# Shaping a nanobody against ribosomal protein uS17

A tryptophan sits among the charged side chains on the strands of uS17, a small ribosomal subunit protein, here from a PVC group bacterium. What should a nanobody offer such a surface? Every structure and binding outcome that follows is computed rather than measured.

Target: MSQVPVEEKPTPERILRKERVGRVVSAKMDKTVVVLVERRVPHPRYKKIVTKRKRLYAHNEGNRAKEGDWVKVRETRPLSRLKRWEVVEILRKEEPRIEEVTP

Starting nanobody: QVQLQESGGGLVQPGGSLRLSCTASESLFNFFYVGWYRQISGKERELVARIFIRFGTTDYSDSVKGRFTITRDNTKNTVYLQMNSLKRGDTAVYYCNALLTKDYDARDIWGQGTQVTVSS

Folding the sequences together gives this model.
């Protein structure tokens, strides 16, 4: 039996790792960010869209993602007790509305 | 299956205009952004323009700023790219792209591409 079925190419298996989009709400930890992920869903009884939220801990290689940035994170093997995600892309950087106190 | 249907590509002379359309099979509100990438032959795919659905803000590459305008029609689930003052360097395959974010899952969705050729 040497024939391979001639079929549509299967979806790449890397799709099996879940991805999420969220906003970095804390970047105070070294190489780790806290990402707030939202899902906007229609309310079952009203036309109003409601937001459900959860927080993910994600590896932030090189500390490149900053607080306020929007990021895509991908599920990975546990990197620590809470960190099960990694930042794979910065989708939108926060506009500089710098309210930092200068020296 | 979420699908993006592109139209509007073609051949145009330098200085001319084209309008690309991208119609989603779902509500635009299910996407974080919808936009356009292009691939110039022999180069990597690059962002042209995108609209962040939630925020209503737009992002343009420097090479198209002032010439291209991205807009949307939420009732038709369609995003448009108006391309004015076209140059030979704008010749590329243009791909509609959207980031689907419903149900927490984030997936990039790509159209099949439409050729834009700017030539005299």
């Amino acid at each position: 039996m040497s024939q391979v079925p001639v079929e549509e190419k299967p979806t790449p298996e890397r799709i099996l790792r879940k991805e999420r989009v969220g906003r970095v709400v804390s970047a105070k930890m070294d190489k780790t960010v806290v990402v707030l992920v939202e899902r906007r869903v229609p309310h079952p009884r009203y036309k109003k869209i409601v937001t459900k939220r959860k927080r993910l801990y994600a590896h932030n290689e090189g500390n490149r993602a900053k607080e306020g940035d929007w990021v895509k994170v991908r599920e990975t093997r546990p990197l620590s007790r809470l960190k099960r995600w990694e930042v794979v892309e910065i989708l939108r950087k926060e506009e500089p509305r710098i309210e930092e106190v200068t020296p | 299956q979420v699908q993006l249907q592109e139209s509007g590509g073609g051949l145009v002379q330098p200085g001319g205009s084209l309008r690309l359309s991208c119609t989603a099979s779902e509500s635009l509100f299910n996407f974080f952004y919808v936009g356009w990438y292009r691939q110039i032959s022999g180069k990597e795919r690059e962002l042209v323009a995108r609209i962040f659905i939630r925020f209503g803000t737009t992002d343009y590459s420097d090479s198209v700023k002032g010439r291209f305008t991205i807009t949307r029609d939420n009732t038709k689930n369609t995003v448009y790219l108006q391309m004015n003052s076209l140059k030979r360097g704008d010749t590329a395959v243009y791909y509609c792209n959207a980031l689907l974010t419903k149900d927490y899952d984030a997936r990039d969705i790509w159209g099949q591409g439409t050729q834009v050729t700017v030539s005299s």

Numbering is sequential along each chain, not by an antibody scheme. At the outset, the binder's Phe32 (CDR1) and Phe55 (CDR2) rest on that tryptophan, target Trp70, while CDR3 lies along target Glu19 to Val21. Each round modifies the incumbent, the best design so far.

## Round 1: A106L

Binder Ala106, in CDR3, packs against target Arg20 and shares a backbone hydrogen bond with Glu19. Is there room for leucine? Predicted binding is reduced, and no reliable pose emerges. A bulkier side chain may push the paired backbones apart, so alanine stays.

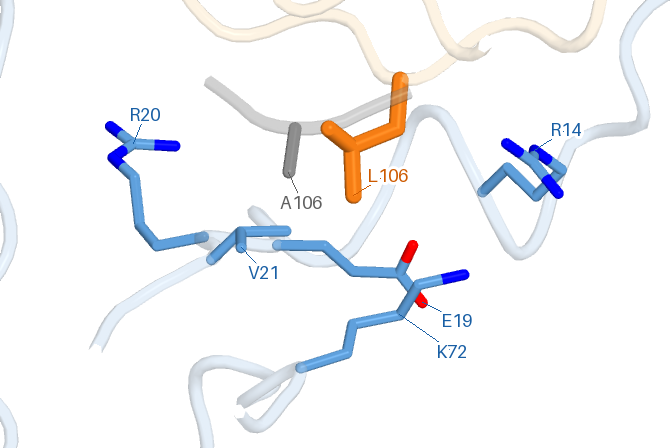
A106L near target Glu19, Arg20 and Val21, with the old side chain gray, the new one orange and target residues blue. Throughout, dashed lines are the polar contacts of just the one model drawn; the text goes by what most predictions agree on, which may be fewer bonds.

## Round 2: R54N+D103R+D108W

Binder Arg54 forms a salt bridge with target Glu38, Asp108 forms one with target Lys72, and Asp103 has no steady partner. What happens when all three change? Predicted affinity decreases, and the placement becomes uncertain. Losing both bridges could be responsible, but no single substitution can be blamed.

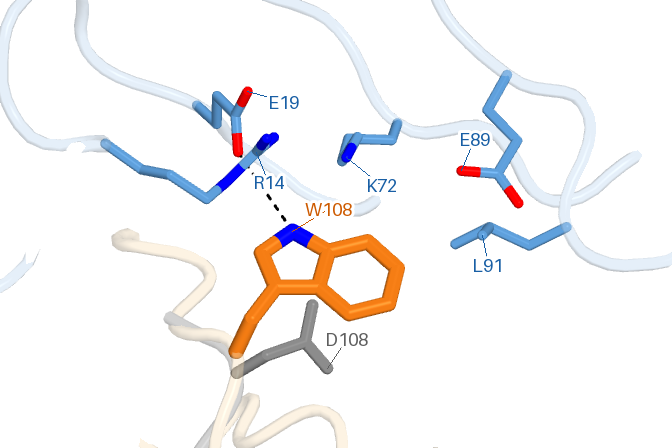
D108W near target Glu19, Lys72 and Glu89.

## Round 3: L99A

In CDR3, Leu99 lies against target Val21 and Lys72. Would alanine do as well? The variant is predicted to bind more weakly and cannot be docked with confidence. A methyl group probably leaves too much space unfilled.

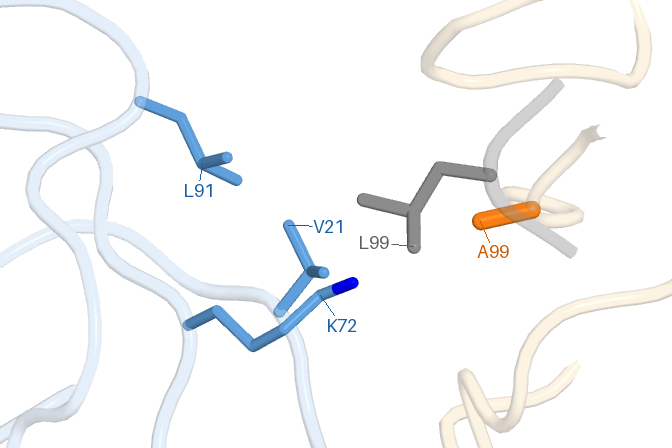
L99A beside target Val21, Lys72 and Leu91.

## Round 4: F52R+F55I+L99V

Binder Phe52 touches target Arg92, Phe55 covers target Trp70 and Arg92, and Leu99 meets target Val21 and Lys72. How do arginine and two β-branched residues fare instead? Predicted binding is sharply reduced, with no dependable pose. Charge repulsion and poorer packing are both plausible, though the effects cannot be separated.

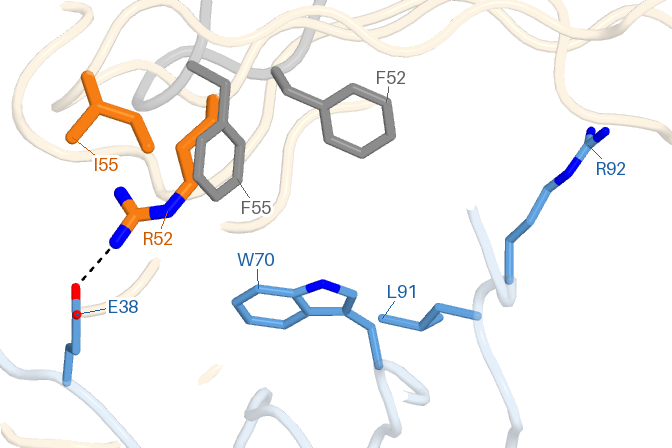
F52R+F55I near target Trp70, Leu91 and Arg92.

## Round 5: F29W

Phe29, in CDR1, makes no lasting contact with the target. Does a larger ring matter here? Predicted binding is essentially unchanged. Tryptophan finds no steady partner either, and the incumbent stands.

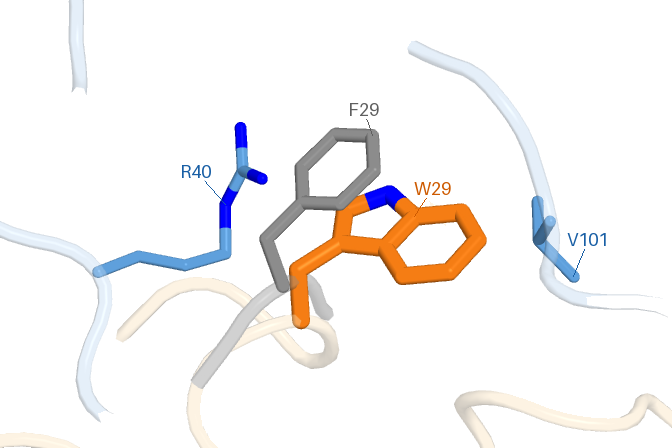
F29W, shown with target Arg40 and Val101.

## Round 6: R50G

Arg50, in CDR2, hydrogen-bonds to the backbone of target Leu91. What if its side chain is removed? Predicted affinity decreases steeply, and the model settles on no trustworthy arrangement. The arginine's long polar reach seems to help anchor the binder.

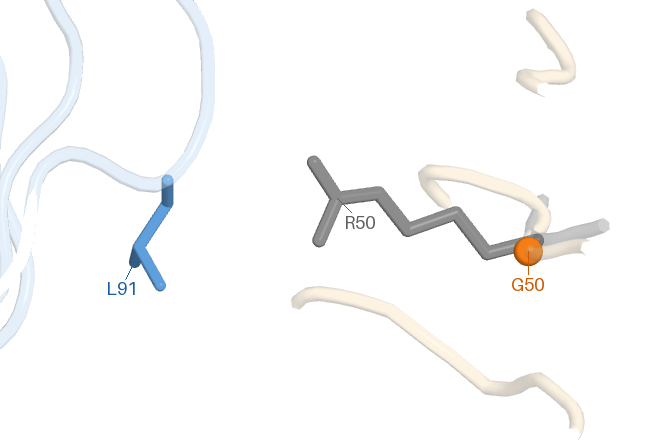
R50G opposite target Leu91.

## Round 7: R50Y+Y104G+D105A

Besides Arg50's bond to target Leu91, this round involves two CDR3 residues: Tyr104, packed against target Arg20, Val37, Glu38, Arg39 and Lys54, and Asp105, paired with target Arg20. What follows from replacing them together? Weaker binding is predicted, and the pose is in doubt. Several contacts are at stake, so the cause remains unassigned.

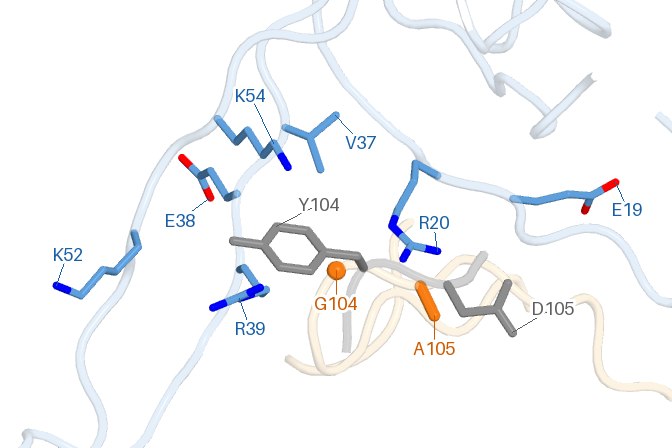
Y104G+D105A near target Arg20, Val37, Glu38, Arg39 and Lys54.

## Round 8: D103E+D105Y

Binder Asp103 has no steady contact, whereas Asp105 bridges to target Arg20. What do a longer acid and a ring bring? Predicted affinity hardly moves. Glu103 forms a salt bridge with target Arg39, Tyr105 only grazes target Glu19 and Arg20, and binder Ala106 gains contact with target Val21. One bridge may offset the other; neither substitution is kept.

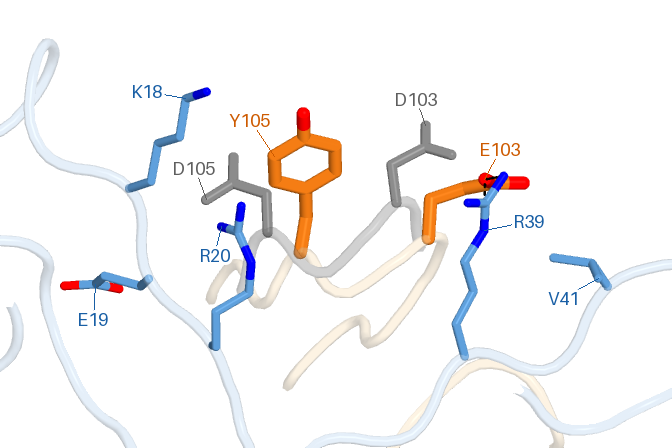
D103E+D105Y near target Glu19, Arg20 and Arg39.

## Round 9: Y104W

Binder Tyr104 rests on target Arg20, Val37, Glu38, Arg39 and Lys54. How does tryptophan compare? This design is predicted to bind much more tightly and becomes the incumbent.

Trp104 gives up target Arg20 but keeps the others and adds Lys52 and Arg53. Its broad indole probably covers more of the valine and the hydrocarbon stems of the charged residues. Elsewhere, binder Arg54 now packs on target Trp70, and binder Asp105 on target Lys18.

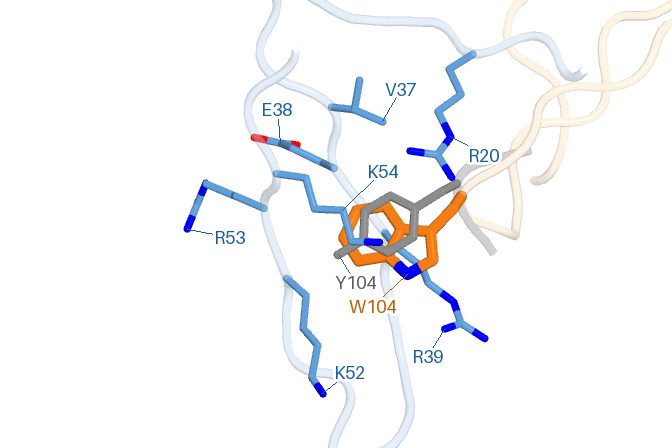
Y104W among target Val37, Glu38, Arg39, Lys52, Arg53 and Lys54.

## Round 10: L99Q

Can glutamine replace binder Leu99 against target Val21 and Lys72? Predicted binding is greatly reduced, and no convincing complex forms. Taken with the alanine result, this suggests the position needs both bulk and nonpolar character.

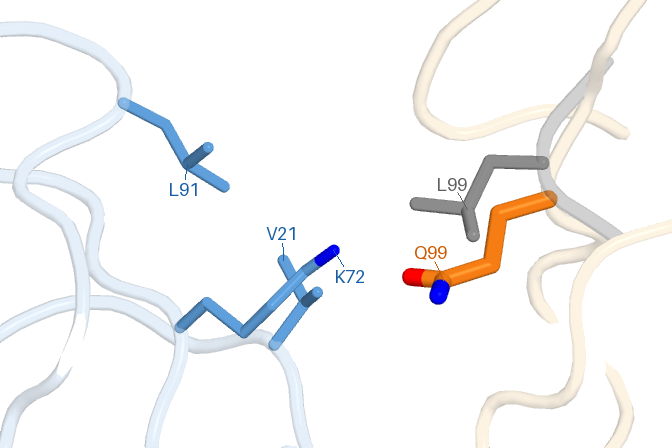
L99Q beside target Val21, Lys72 and Leu91.

## Round 11: F52L+D103E

In the incumbent, binder Phe52 now lies on target Leu91, and Asp103 pairs with target Arg39. What do two conservative substitutions do? Predicted affinity increases, and both are carried forward. Leu52 packs against target Arg92, while Glu103 preserves the salt bridge. Leucine may fit better, but this round alone cannot divide the credit.

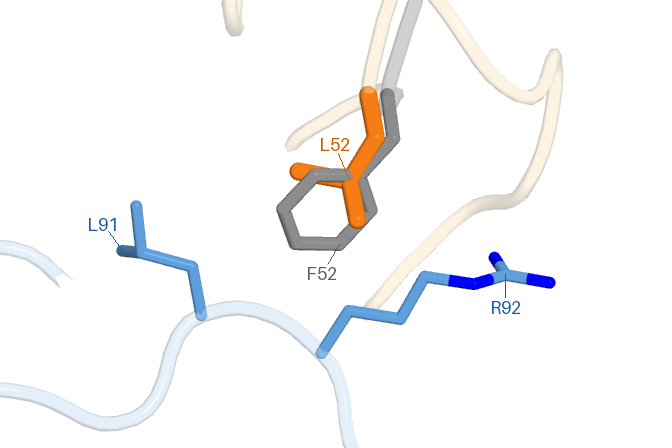
F52L near target Leu91 and Arg92.

## Round 12: L52F+K102R+W104F

Binder Leu52 touches target Arg92, Lys102 brushes target Arg39, and Trp104 spans target Val37 to Arg39 and Lys52 to Lys54. How do two phenylalanines and an arginine compare? Predicted affinity decreases markedly.

Phe52 shifts to target Leu91, Arg102 skims target Arg39 and Arg40, and Phe104 picks up target Arg20 but misses Glu38 and Arg53. Binder Glu103 loses its salt bridge, and binder Tyr33 its hydrogen bond to target Lys72. The smaller ring at 104 may contribute, but is not isolated here.

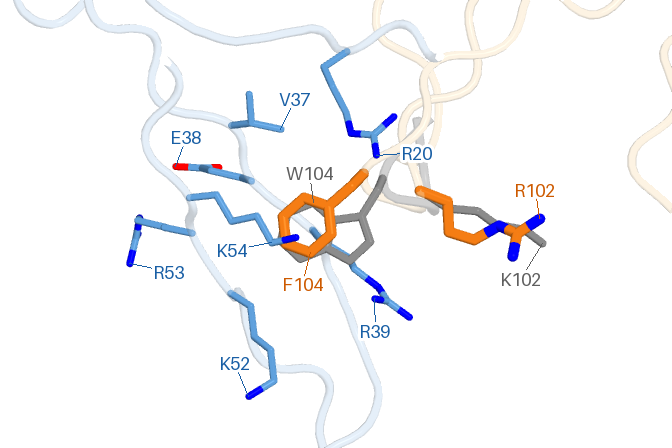
K102R+W104F near target Arg20, Val37, Arg39, Lys52 and Lys54.

## Round 13: L52F

What if only binder Leu52, resting on target Arg92, reverts to phenylalanine? Predicted binding is reduced. The ring scarcely reaches target Leu91, and binder Tyr33 again loses its bond to target Lys72. Leucine evidently helps in its own right, perhaps by letting its neighbors seat properly.

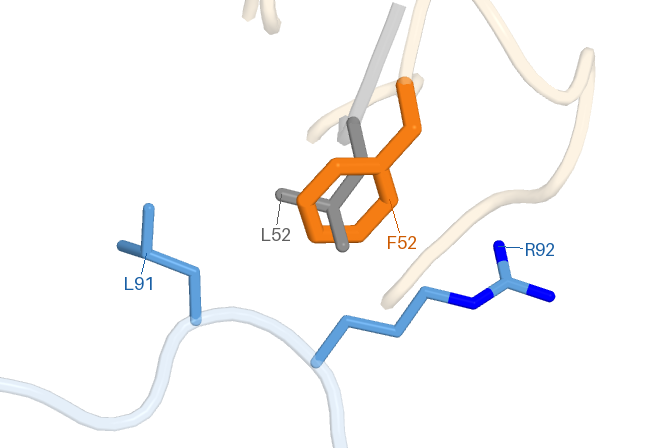
L52F near target Leu91 and Arg92.

## Round 14: R50E

Binder Arg50 now forms a salt bridge with target Glu89. What does reversing its charge do? The variant is predicted to bind far more weakly. Glu50 holds no steady contact, and binder Tyr33's hydrogen bond disappears. As with glycine, the arginine's anchoring is lost, and repulsion from target Glu89 may add to the cost.

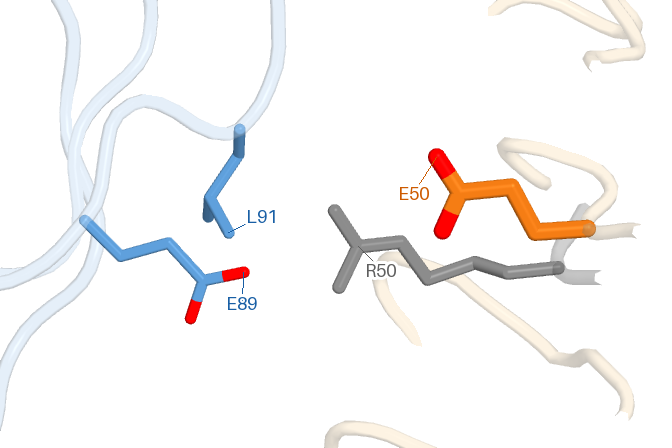
R50E opposite target Glu89 and Leu91.

## Round 15: T58A+T101L+E103G

Thr58, in CDR2, has no steady contact; in CDR3, Thr101 grazes target Val21 and Glu103 bridges to target Arg39. How does this trio fare when replaced? Predicted binding is improved, and all three substitutions enter the incumbent.

Ala58 and Leu101 have no steady partners, and Gly103 only skims target Arg39. Binder Trp104 regains target Arg20, while Leu99 slips off target Val21. Glycine might let the loop resettle, but the contacts do not clearly explain the gain.

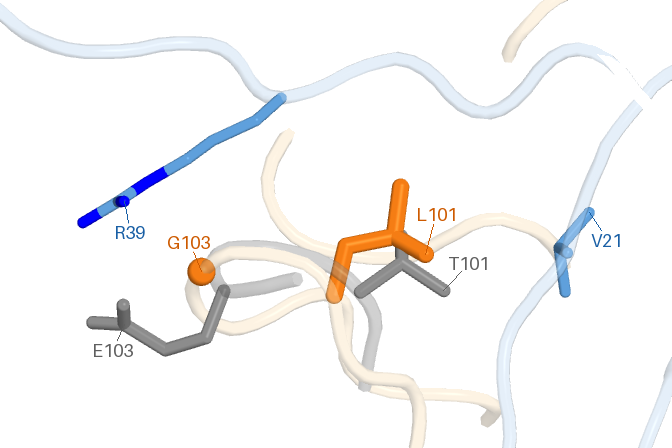
T101L+E103G near target Val21 and Arg39.

## Round 16: R54P

Binder Arg54 pairs with target Glu38 and packs on Trp70, while sitting close to the like-charged Arg40. What does proline do here? Predicted binding stays about level, although Pro54 makes no steady contact. Relief from repulsion may balance the lost attractions, and the incumbent keeps arginine.

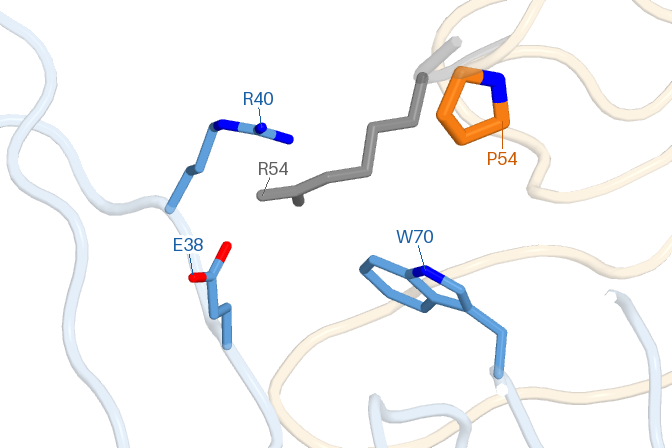
R54P near target Glu38, Arg40 and Trp70.

## What this target asks of a binder

The best design, from round 15, carries F52L+T58A+T101L+E103G at the incumbent's positions on top of Y104W, making the net change from the start F52L+T58A+T101L+D103G+Y104W. It has a confidently modelled interface and is predicted to bind far more tightly than the original.

Final nanobody: QVQLQESGGGLVQPGGSLRLSCTASESLFNFFYVGWYRQISGKERELVARILIRFGTADYSDSVKGRFTITRDNTKNTVYLQMNSLKRGDTAVYYCNALLLKGWDARDIWGQGTQVTVSS

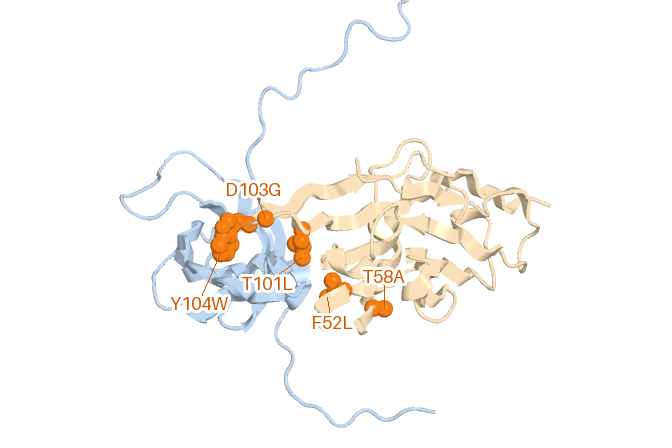
The final complex, with the target pale blue, the binder pale orange and side chains that differ from the start as orange spheres.

The predictions favor a broad tryptophan at binder position 104, spread over target Arg20, Val37 to Arg39 and Lys52 to Lys54. They also favor Arg50 facing target Glu89, Leu52 against target Arg92, Leu99 against target Lys72, and a small Ala106 where the backbone pairs with target Glu19.

Binder Phe32 and Phe55 cover target Trp70, Tyr33 and Asp108 engage target Lys72, and Asp105 pairs with target Arg20, though none is tested alone. Positions 29 and 54 tolerate the single substitutions tried, and the salt bridge from 103 appears dispensable.

The predictions argue against removing or reversing the charge at 50, restoring phenylalanine at 52, shrinking 99 or making it polar, and crowding 106. Charged as this target is, it seems to reward well-fitted nonpolar packing more than an extra salt bridge.